The target is a type II toxin-antitoxin system mRNA interferase toxin of the RelE/StbE family, from Candidatus Uhrbacteria.

Target sequence: MDIVYQPMFLRRLKALTPTVQATVIAKVLLFADLKNHQTLGVHKLHGRLKDRYGFSVTPSIRIVFCYTTTKPREAHLLTVGPHDVYDT

Starting nanobody binder, numbered sequentially along the chain: QVQLQESGGGLVQAGGSLRLSCAASGTISDDDTTGWYRQAPGKEREFVATILPLGIAIYADSVKGRFTISRDNAKNTVYLQMNSLKPEDTAVYYCAVSRYFSIFSTSRVDYWGQGTQVTVSS

The predicted pose of the binder on its target:
């Protein structure tokens, strides 16, 4: 599955420590293979984020993404960071 | 507009090494993804290696541990060091630049080089 990161995702990734950045990229590579989505805990978000999905990179760091309507379908990485990324 | 020019291809014996270079004639941002793809005769173009923003390198499983991708921002050049070459590495190698990160897909490449032939004899 193709992965595209948005400007906000890259900006927030750059603000993380190098160790956390490496962990984020490793999880994104696993995420690109749909077989890993259950193990990663990929889940639908609710409320303001009803059309978005998330998964944890570490106990404290989350990724928020959406699927495109294109064929083949892509995942767009929207943001990454602490628990409050779900609040925006 | 970015133009890409590959060099360093040629004929080499199995077990040998080559270093490919890709010089860009336009501005490449640190946020751009740069990489290498290859196409063997009668096969589809396939991913070889890429450098993400932040300088993290990703490799196809078939080349991991043998190939090293690097970038020299001062020279606006991307390199592919190819060691322990095998006959199955024989292909035309293409330099690629994308403004949006896309793993394993050619559809998101914005600029391609013209390609350089690598031939590995046994």
């Amino acid at each position: 599955m193709d992965i595209v990161y948005q400007p906000m995702f890259l900006r927030r990734l750059k603000a993380l420590t190098p160790t956390v950045q490496a962990t984020v990229i490793a999880k994104v590579l696993l995420f690109a293979d749909l077989k890993n989505h259950q193990t990663l805990g990929v889940h639908k978000l609710h409320g303001r984020l009803k059309d978005r999905y998330g998964f944890s990179v570490t106990p404290s760091i989350r990724i928020v993404f959406c699927y495109t309507t294109t064929k083949p379908r892509e995942a767009h990485l929207l943001t990454v960071g602490p628990h409050d990324v779900y609040d925006t | 507009q970015v133009q890409l020019q590959e060099s360093g291809g040629g004929l080499v014996q199995a077990g040998g090494s080559l270093r490919l270079s890709c010089a860009a004639s336009g501005t490449i941002s640190d946020d751009d993804t740069t990489g290498w793809y290859r196409q063997a005769p009668g096969k589809e173009r396939e991913f070889v290696a890429t450098i993400l923003p932040l300088g993290i390198a990703i490799y196809a499983d078939s080349v991991k541990g043998r190939f090293t991708i690097s970038r020299d921002n001062a020279k606006n050049t991307v390199y592919l060091q190819m060691n322990s070459l095998k006959p199955e590495d024989t292909a035309v190698y293409y330099c690629a630049v994308s403004r949006y990160f896309s793993i394993f897909s050619t559809s998101r490449v914005d600029y391609w080089g013209q390609g350089t032939q690598v031939t590995v004899s046994s």

Every structure and binding outcome here is predicted by computation, and none has been measured.

## Round 1: Leu52→Lys

Leu52, in the binder's CDR2 loop, rests against Ile25 on a target helix. What happens if it becomes a positively charged lysine?

Prediction: The variant underperforms the starting design in silico and cannot be placed reliably on the target. A charge is probably costly beside this hydrophobic surface. The starting sequence remains the working design.

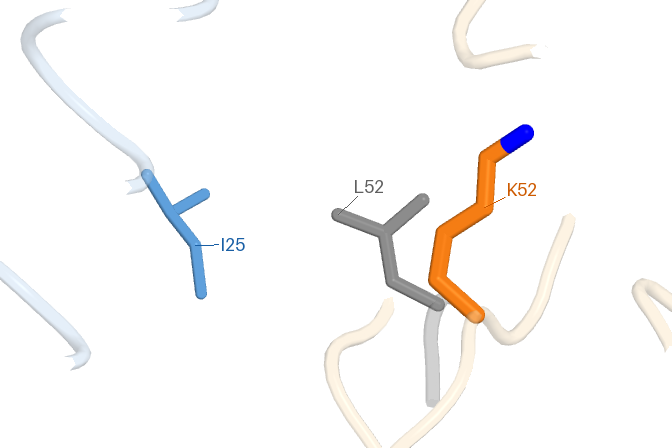
Leu52→Lys beside target Ile25, with the old side chain in gray, the new one in orange and the target in blue. Here and below, any dashes link polar atoms that lie close in one sampled model; the text follows the consensus of the predictions, so the two can differ.

## Round 2: Arg108→His

Arg108, in the binder's CDR3, forms a salt bridge with target Glu74. How does the shorter, mostly neutral histidine compare?

Prediction: Computed binding is about the same, so arginine stays. His108 hydrogen-bonds to target Glu74 and touches target Val4, while binder Ser107 adds its own hydrogen bond to that glutamate. These contacts may make up for the salt bridge.

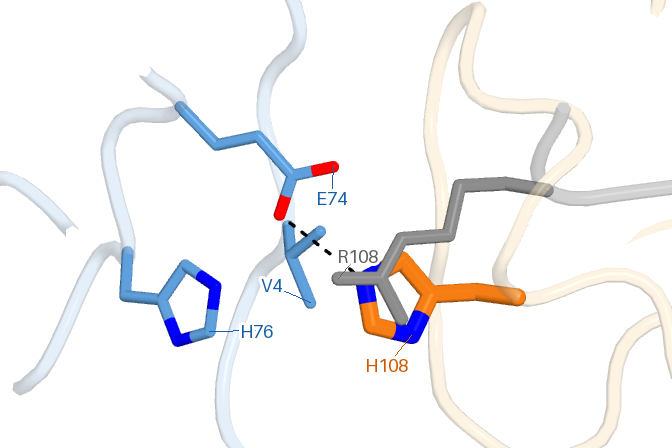
Arg108→His with target Val4, Glu74 and His76.

## Round 3: Ser105→Ala

Binder Ser105, in CDR3, hydrogen-bonds to target Asp2. What follows when alanine removes its hydroxyl group?

Prediction: The two designs are level in silico, and serine is retained. Ala105 sits against target Asp2 without the hydrogen bond. That bond may be worth little, as is common where water competes for the same partners.

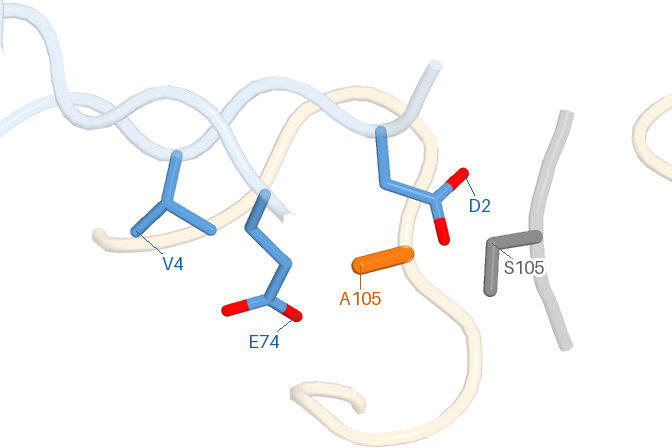
Ser105→Ala with target Asp2, Val4 and Glu74.

## Round 4: Ile58→Phe

In CDR2, binder Ile58 touches Leu29 on a target helix. What does a larger, aromatic side chain do here?

Prediction: This variant is predicted to bind far more tightly and becomes the working design. Phe58 spans target Ile25, Val28 and Leu29, probably covering a hydrophobic patch that isoleucine only partly reaches.

The binder also shifts. Its Leu52 leaves target Ile25 for Tyr5 and Leu10, and its Leu54 gains contact with target Leu10. Binder Asp31 loses both its contact with that leucine and its salt bridge to target Lys14.

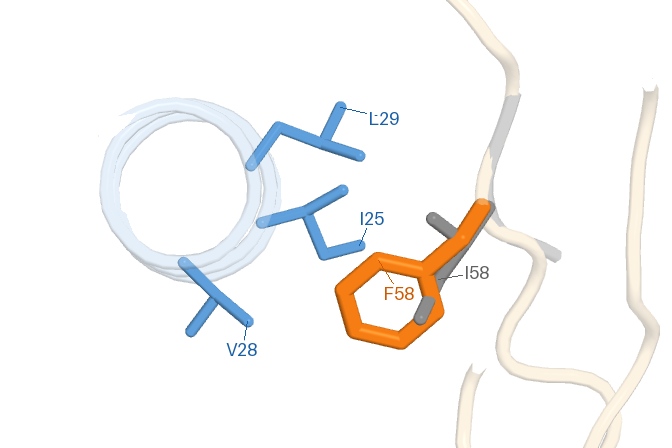
Ile58→Phe with target Ile25, Val28 and Leu29, the old binder overlaid on the new pose.

## Round 5: Leu54→Glu

Binder Leu54, in CDR2, lies against target Leu10 and Lys14, with a backbone hydrogen bond to the lysine. How does a negative charge fare in its place?

Prediction: Modelled binding is weaker, and leucine stays. Glu54 makes a salt bridge with target Lys14, but both it and binder Leu52 lose touch with target Leu10. The charge pair apparently does not repay the lost hydrophobic packing.

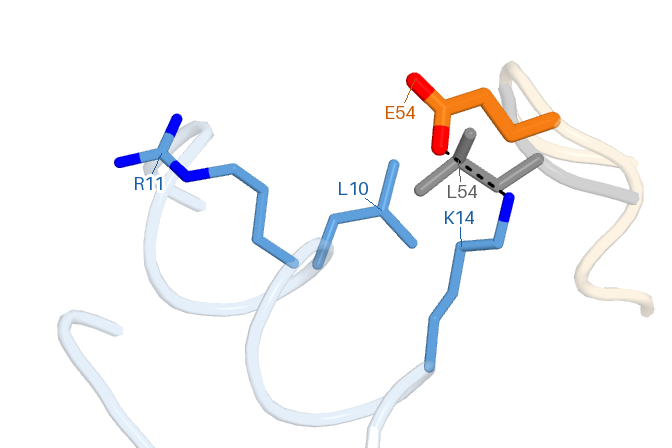
Leu54→Glu with target Leu10, Arg11 and Lys14.

## Round 6: Phe104→Met

Binder Phe104, in CDR3, contacts Ile3 on a target strand and Leu29 and Ala32 on a target helix. What if flexible methionine replaces the ring?

Prediction: The variant underperforms by a wide margin in silico and is dropped. No reliable pose emerges, so the cause is uncertain, but bridging strand and helix may take a broad, rigid ring.

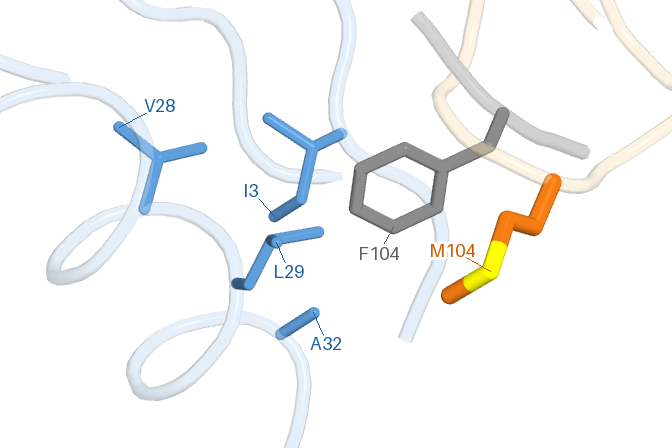
Phe104→Met with target Ile3, Val28, Leu29 and Ala32.

## Round 7: Leu52→Met

Binder Leu52 now nestles against target Tyr5 and Leu10. Does it matter if this branched side chain gives way to unbranched methionine?

Prediction: Binding is predicted to be much weaker, so leucine remains. Met52 keeps target Tyr5, but binder positions 52, 54 and 56 all lose target Leu10. The backbone hydrogen bond to target Lys14 also goes, although binder Asp31 regains its salt bridge there. Leucine's shape seems to seat the whole loop.

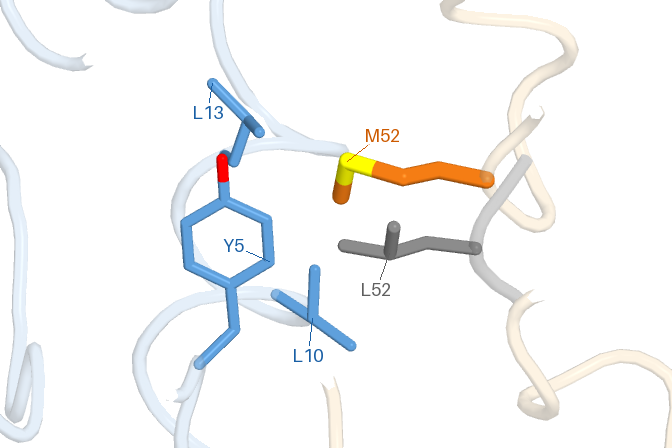
Leu52→Met with target Tyr5, Leu10 and Leu13.

## Round 8: Asp31→Tyr/Phe104→Asp

Binder Asp31, in CDR1, only grazes target Tyr5, while binder Phe104 meets target Ile3, Leu29 and Ala32. What comes of putting a ring at the first site and an acid at the second?

Prediction: The pair heavily underperforms in silico, gives no dependable pose and is discarded. A charge in the hydrophobic site of Phe104 is the likelier cause, given round 6, but neither substitution is tested alone.

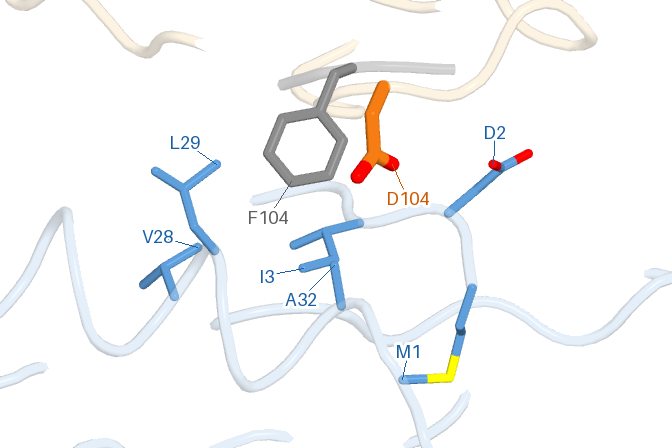
Phe104→Asp near target Ile3, Leu29, Ala32 and their neighbours, the variant overlaid on the earlier design's pose.

## Round 9: Leu54→Trp

Binder Leu54 touches target Leu10 and Lys14. How does the site respond to tryptophan, the largest side chain?

Prediction: The variant is expected to bind far more weakly and is set aside. Its position on the target is uncertain. The double ring may be too bulky to let CDR2 settle against the helix.

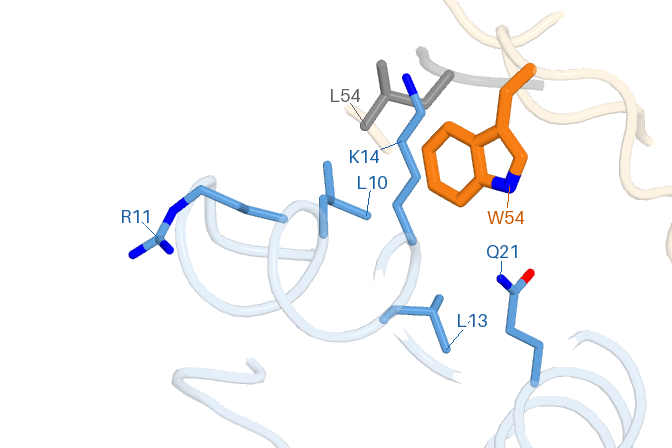
Leu54→Trp with target Leu10, Arg11, Leu13, Lys14 and Gln21.

## Round 10: Leu52→Arg

Arginine is long and charged, and it can stack on aromatic rings. What happens when it replaces binder Leu52 against target Tyr5 and Leu10?

Prediction: Computed binding weakens sharply, with no trustworthy pose, and leucine is kept. Burying a charge is probably costly. Since neutral methionine also underperforms, as lysine does, this position seems to need leucine's shape as well as its hydrophobicity.

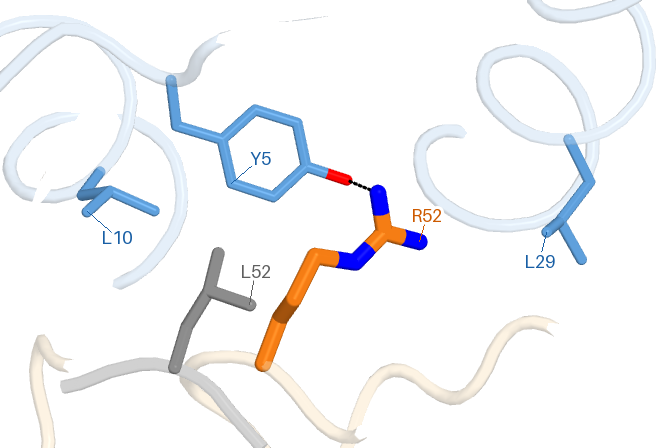
Leu52→Arg with target Tyr5, Leu10 and Leu29.

## Round 11: Leu54→Phe

Phenylalanine is hydrophobic and smaller than tryptophan. How does it compare with binder Leu54 against target Leu10 and Lys14?

Prediction: It underperforms in silico and is not adopted. Phe54 touches both target residues but lacks the backbone hydrogen bond to Lys14. Together, the substitutions here suggest that leucine is the size that allows both the packing and that bond.

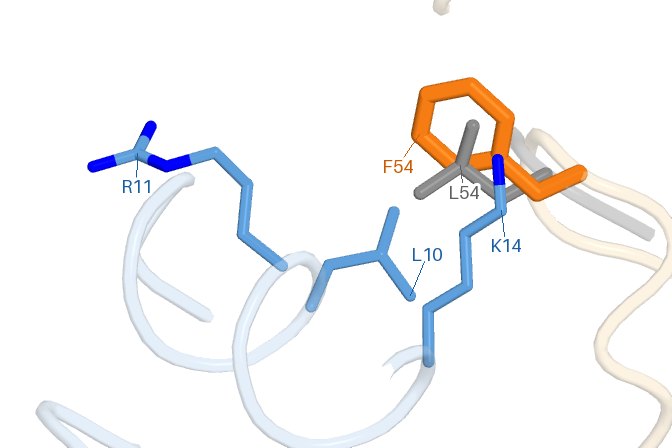
Leu54→Phe with target Leu10, Arg11 and Lys14.

## Round 12: Phe101→Gln

Binder Phe101, in CDR3, shares a backbone-to-backbone hydrogen bond with target Tyr5 and lies against target Tyr5 and Pro7. What does polar glutamine do in its place?

Prediction: The variant outperforms the working design in silico and replaces it. Gln101 makes the same contacts, so they do not explain the gain. A polar side chain may simply suit a partly exposed position.

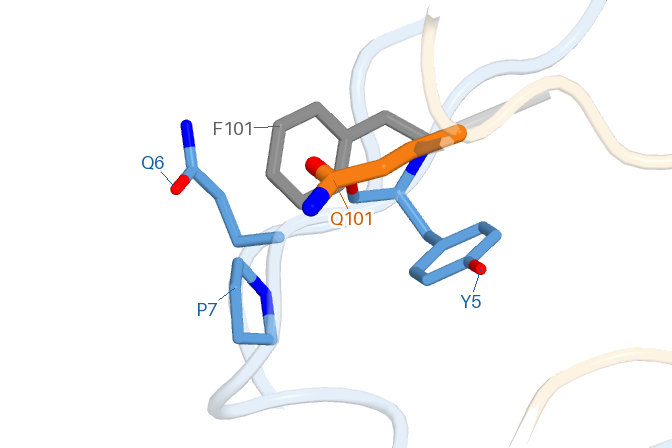
Phe101→Gln with target Tyr5, Gln6 and Pro7.

## Round 13: Ala57→Ile/Tyr100→His

Binder Ala57, in CDR2, just brushes target Ile25, and binder Tyr100, in CDR3, just brushes target Val4. What results from enlarging the first and shrinking the second?

Prediction: The pair is predicted to bind more tightly, and both substitutions enter the working design. Each new residue remains at the fringe. Elsewhere, binder Pro53 gains target Tyr5 and binder Arg108 gains target Val4, while binder Ile56 loses target Leu10 and Ile25. The benefit may come from resettled loops, and it cannot be assigned to either substitution alone.

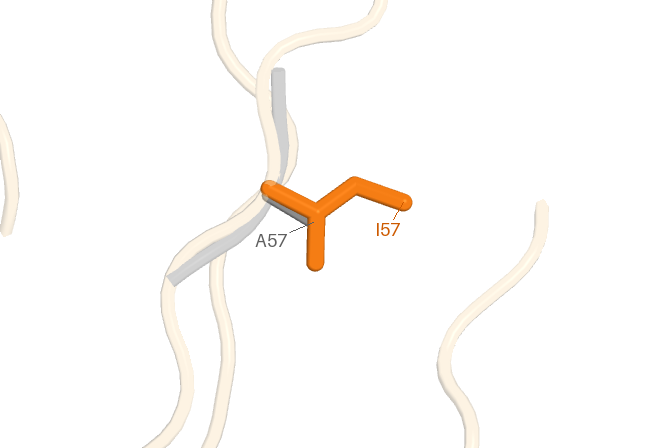
Ala57→Ile, with no target residue near enough to draw.

## Round 14: Thr33→Arg

In CDR1, binder Thr33 makes only glancing contact with target Tyr5. Does a long, charged arginine change anything?

Prediction: Modelled binding is essentially unchanged, and threonine stays. Arg33 finds no lasting partner on the target, and binder Arg108 loses target Val4. The new side chain probably points into solvent.

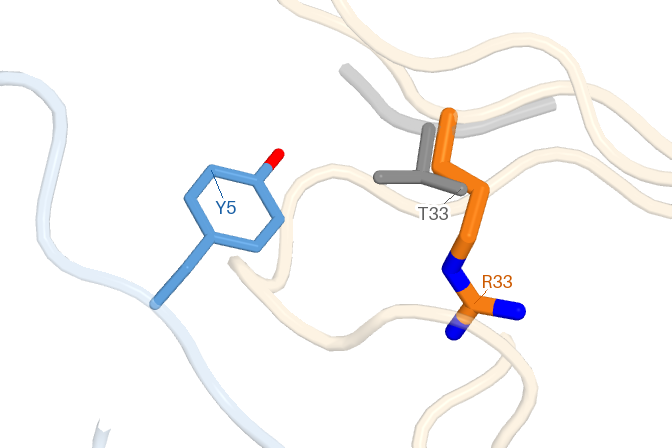
Thr33→Arg with target Tyr5.

## Round 15: Phe104→Tyr/Arg108→Leu

Binder Phe104 contacts target Ile3, Leu29 and Ala32, while binder Arg108 touches target Val4 and pairs with target Glu74. What if the ring gains a hydroxyl and the arginine becomes leucine?

Prediction: The result is roughly a tie in silico, and neither substitution is kept. Tyr104 retains target Ile3 and Ala32, loses Leu29 and hydrogen-bonds to the backbone of target Met1. Leu108 hardly reaches the target.

Binder Gln101 adds a hydrogen bond to the backbone of target Tyr5, while binder Ile103 loses that tyrosine and its backbone bond with target Ile3. Gains and losses may cancel, and the result fits a preference for a ring at position 104.

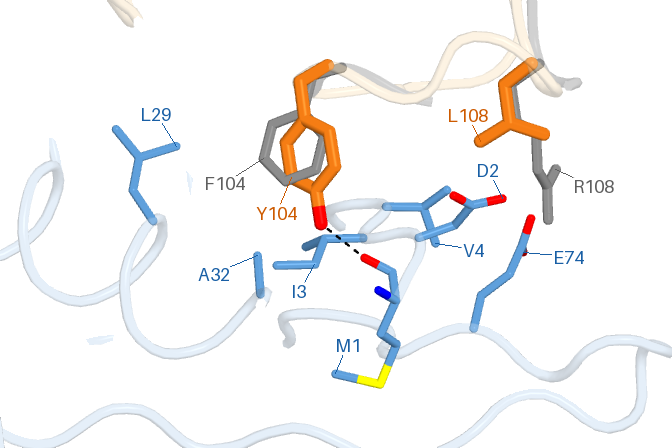
Phe104→Tyr/Arg108→Leu with target Met1, Asp2, Ile3, Val4, Leu29, Ala32 and Glu74.

## Round 16: Phe58→Ile

Binder Phe58 covers target Ile25, Val28 and Leu29. With other substitutions now in place, how does the original isoleucine fare?

Prediction: The reversal is predicted to bind more weakly, so phenylalanine stays. Ile58 reaches target Ile25 and Leu29 but misses Val28. Binder Leu52 loses target Tyr5, though binder Ile56 regains target Leu10. This supports the inference that the ring's wider reach matters.

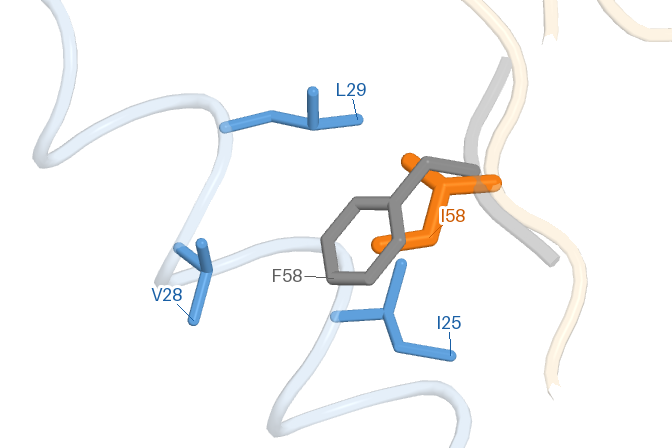
Phe58→Ile with target Ile25, Val28 and Leu29.

## Round 17: Ser105→Tyr

Binder Ser105 both touches and hydrogen-bonds to target Asp2. What is the effect of tyrosine, which carries its hydroxyl on a large ring?

Prediction: The variant underperforms in silico and is left behind. Tyr105 contacts target Met1, Asp2 and Ala32 but makes no hydrogen bond. Alanine loses that bond without penalty in round 3, albeit in the starting design, so bulk is the likelier problem.

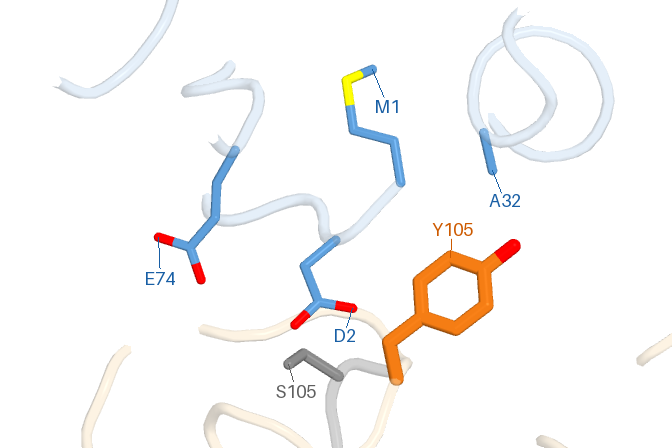
Ser105→Tyr with target Met1, Asp2, Ala32 and Glu74.

## Round 18: Ser102→Thr

Binder Ser102, in CDR3, skims the target strand at Ile3, Val4 and Tyr5. What does threonine's extra methyl group do?

Prediction: Expected binding stays about where it is, and serine is retained. Thr102 skims the same residues, while binder Pro53 loses target Tyr5. The methyl apparently finds nothing to fill.

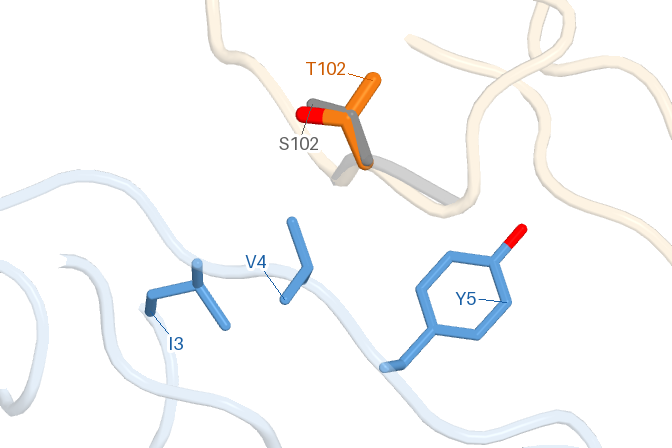
Ser102→Thr with target Ile3, Val4 and Tyr5.

## Round 19: His100→Asp

Binder His100 has only faint contact with target Val4. How does a small acidic residue compare?

Prediction: The variant is on a par with the working design in silico, and histidine stays. Asp100 is equally peripheral, and binder Ile56 regains target Ile25. The gain in round 13 therefore seems not to require histidine in particular.

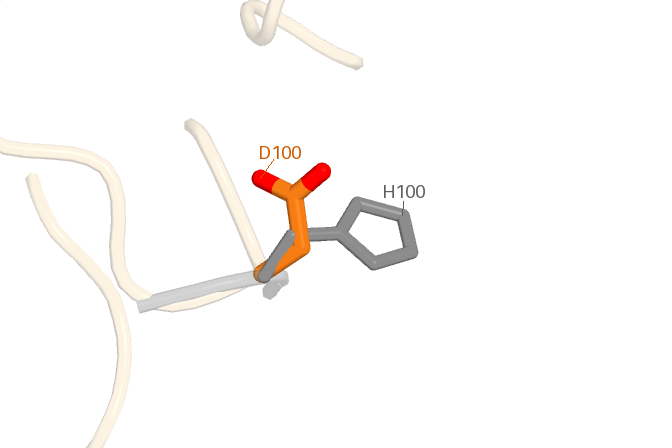
His100→Asp, with no target residue close enough to show.

## What the predictions favor

The best design carries Ala57→Ile/Ile58→Phe/Tyr100→His/Phe101→Gln. It is predicted to bind far more tightly than the starting design, and its interface is modelled with confidence.

Final sequence: QVQLQESGGGLVQAGGSLRLSCAASGTISDDDTTGWYRQAPGKEREFVATILPLGIIFYADSVKGRFTISRDNAKNTVYLQMNSLKPEDTAVYYCAVSRHQSIFSTSRVDYWGQGTQVTVSS

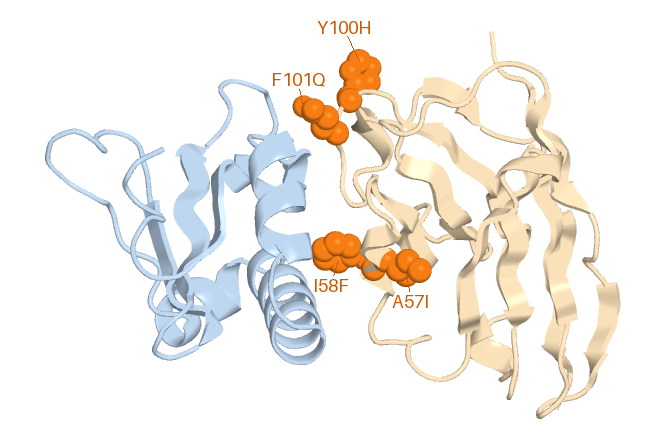
The whole final complex, with the target in pale blue, the binder in pale orange and the side chains that differ from the start as orange spheres.

Against the target's helices, the predictions favor hydrophobic side chains of particular shapes. Binder position 58 does best with phenylalanine, which spans target Ile25, Val28 and Leu29. Binder position 104 appears to need an aromatic ring between target Ile3 and Ala32. Leucine is preferred at binder position 52, against target Tyr5 and Leu10, and at binder position 54, against target Leu10 and Lys14.

Along the target's strand, the favored design makes backbone hydrogen bonds from binder Gln101 to target Tyr5 and from binder Ile103 to target Ile3. In the binder, glutamine is preferred over phenylalanine at 101, and a small residue suits 105. Positions 33, 100, 102 and 108 tolerate the changes tried, while Ile57 and His100 show a benefit only as a tested pair.

The predictions argue against the charged residues tried at binder positions 52 and 54, and probably against a charge at 104. They also disfavor methionine at 52 or 104 and large rings at 54 or 105. Where a salt bridge to target Lys14 comes at the expense of packing around target Leu10, they favor keeping the packing.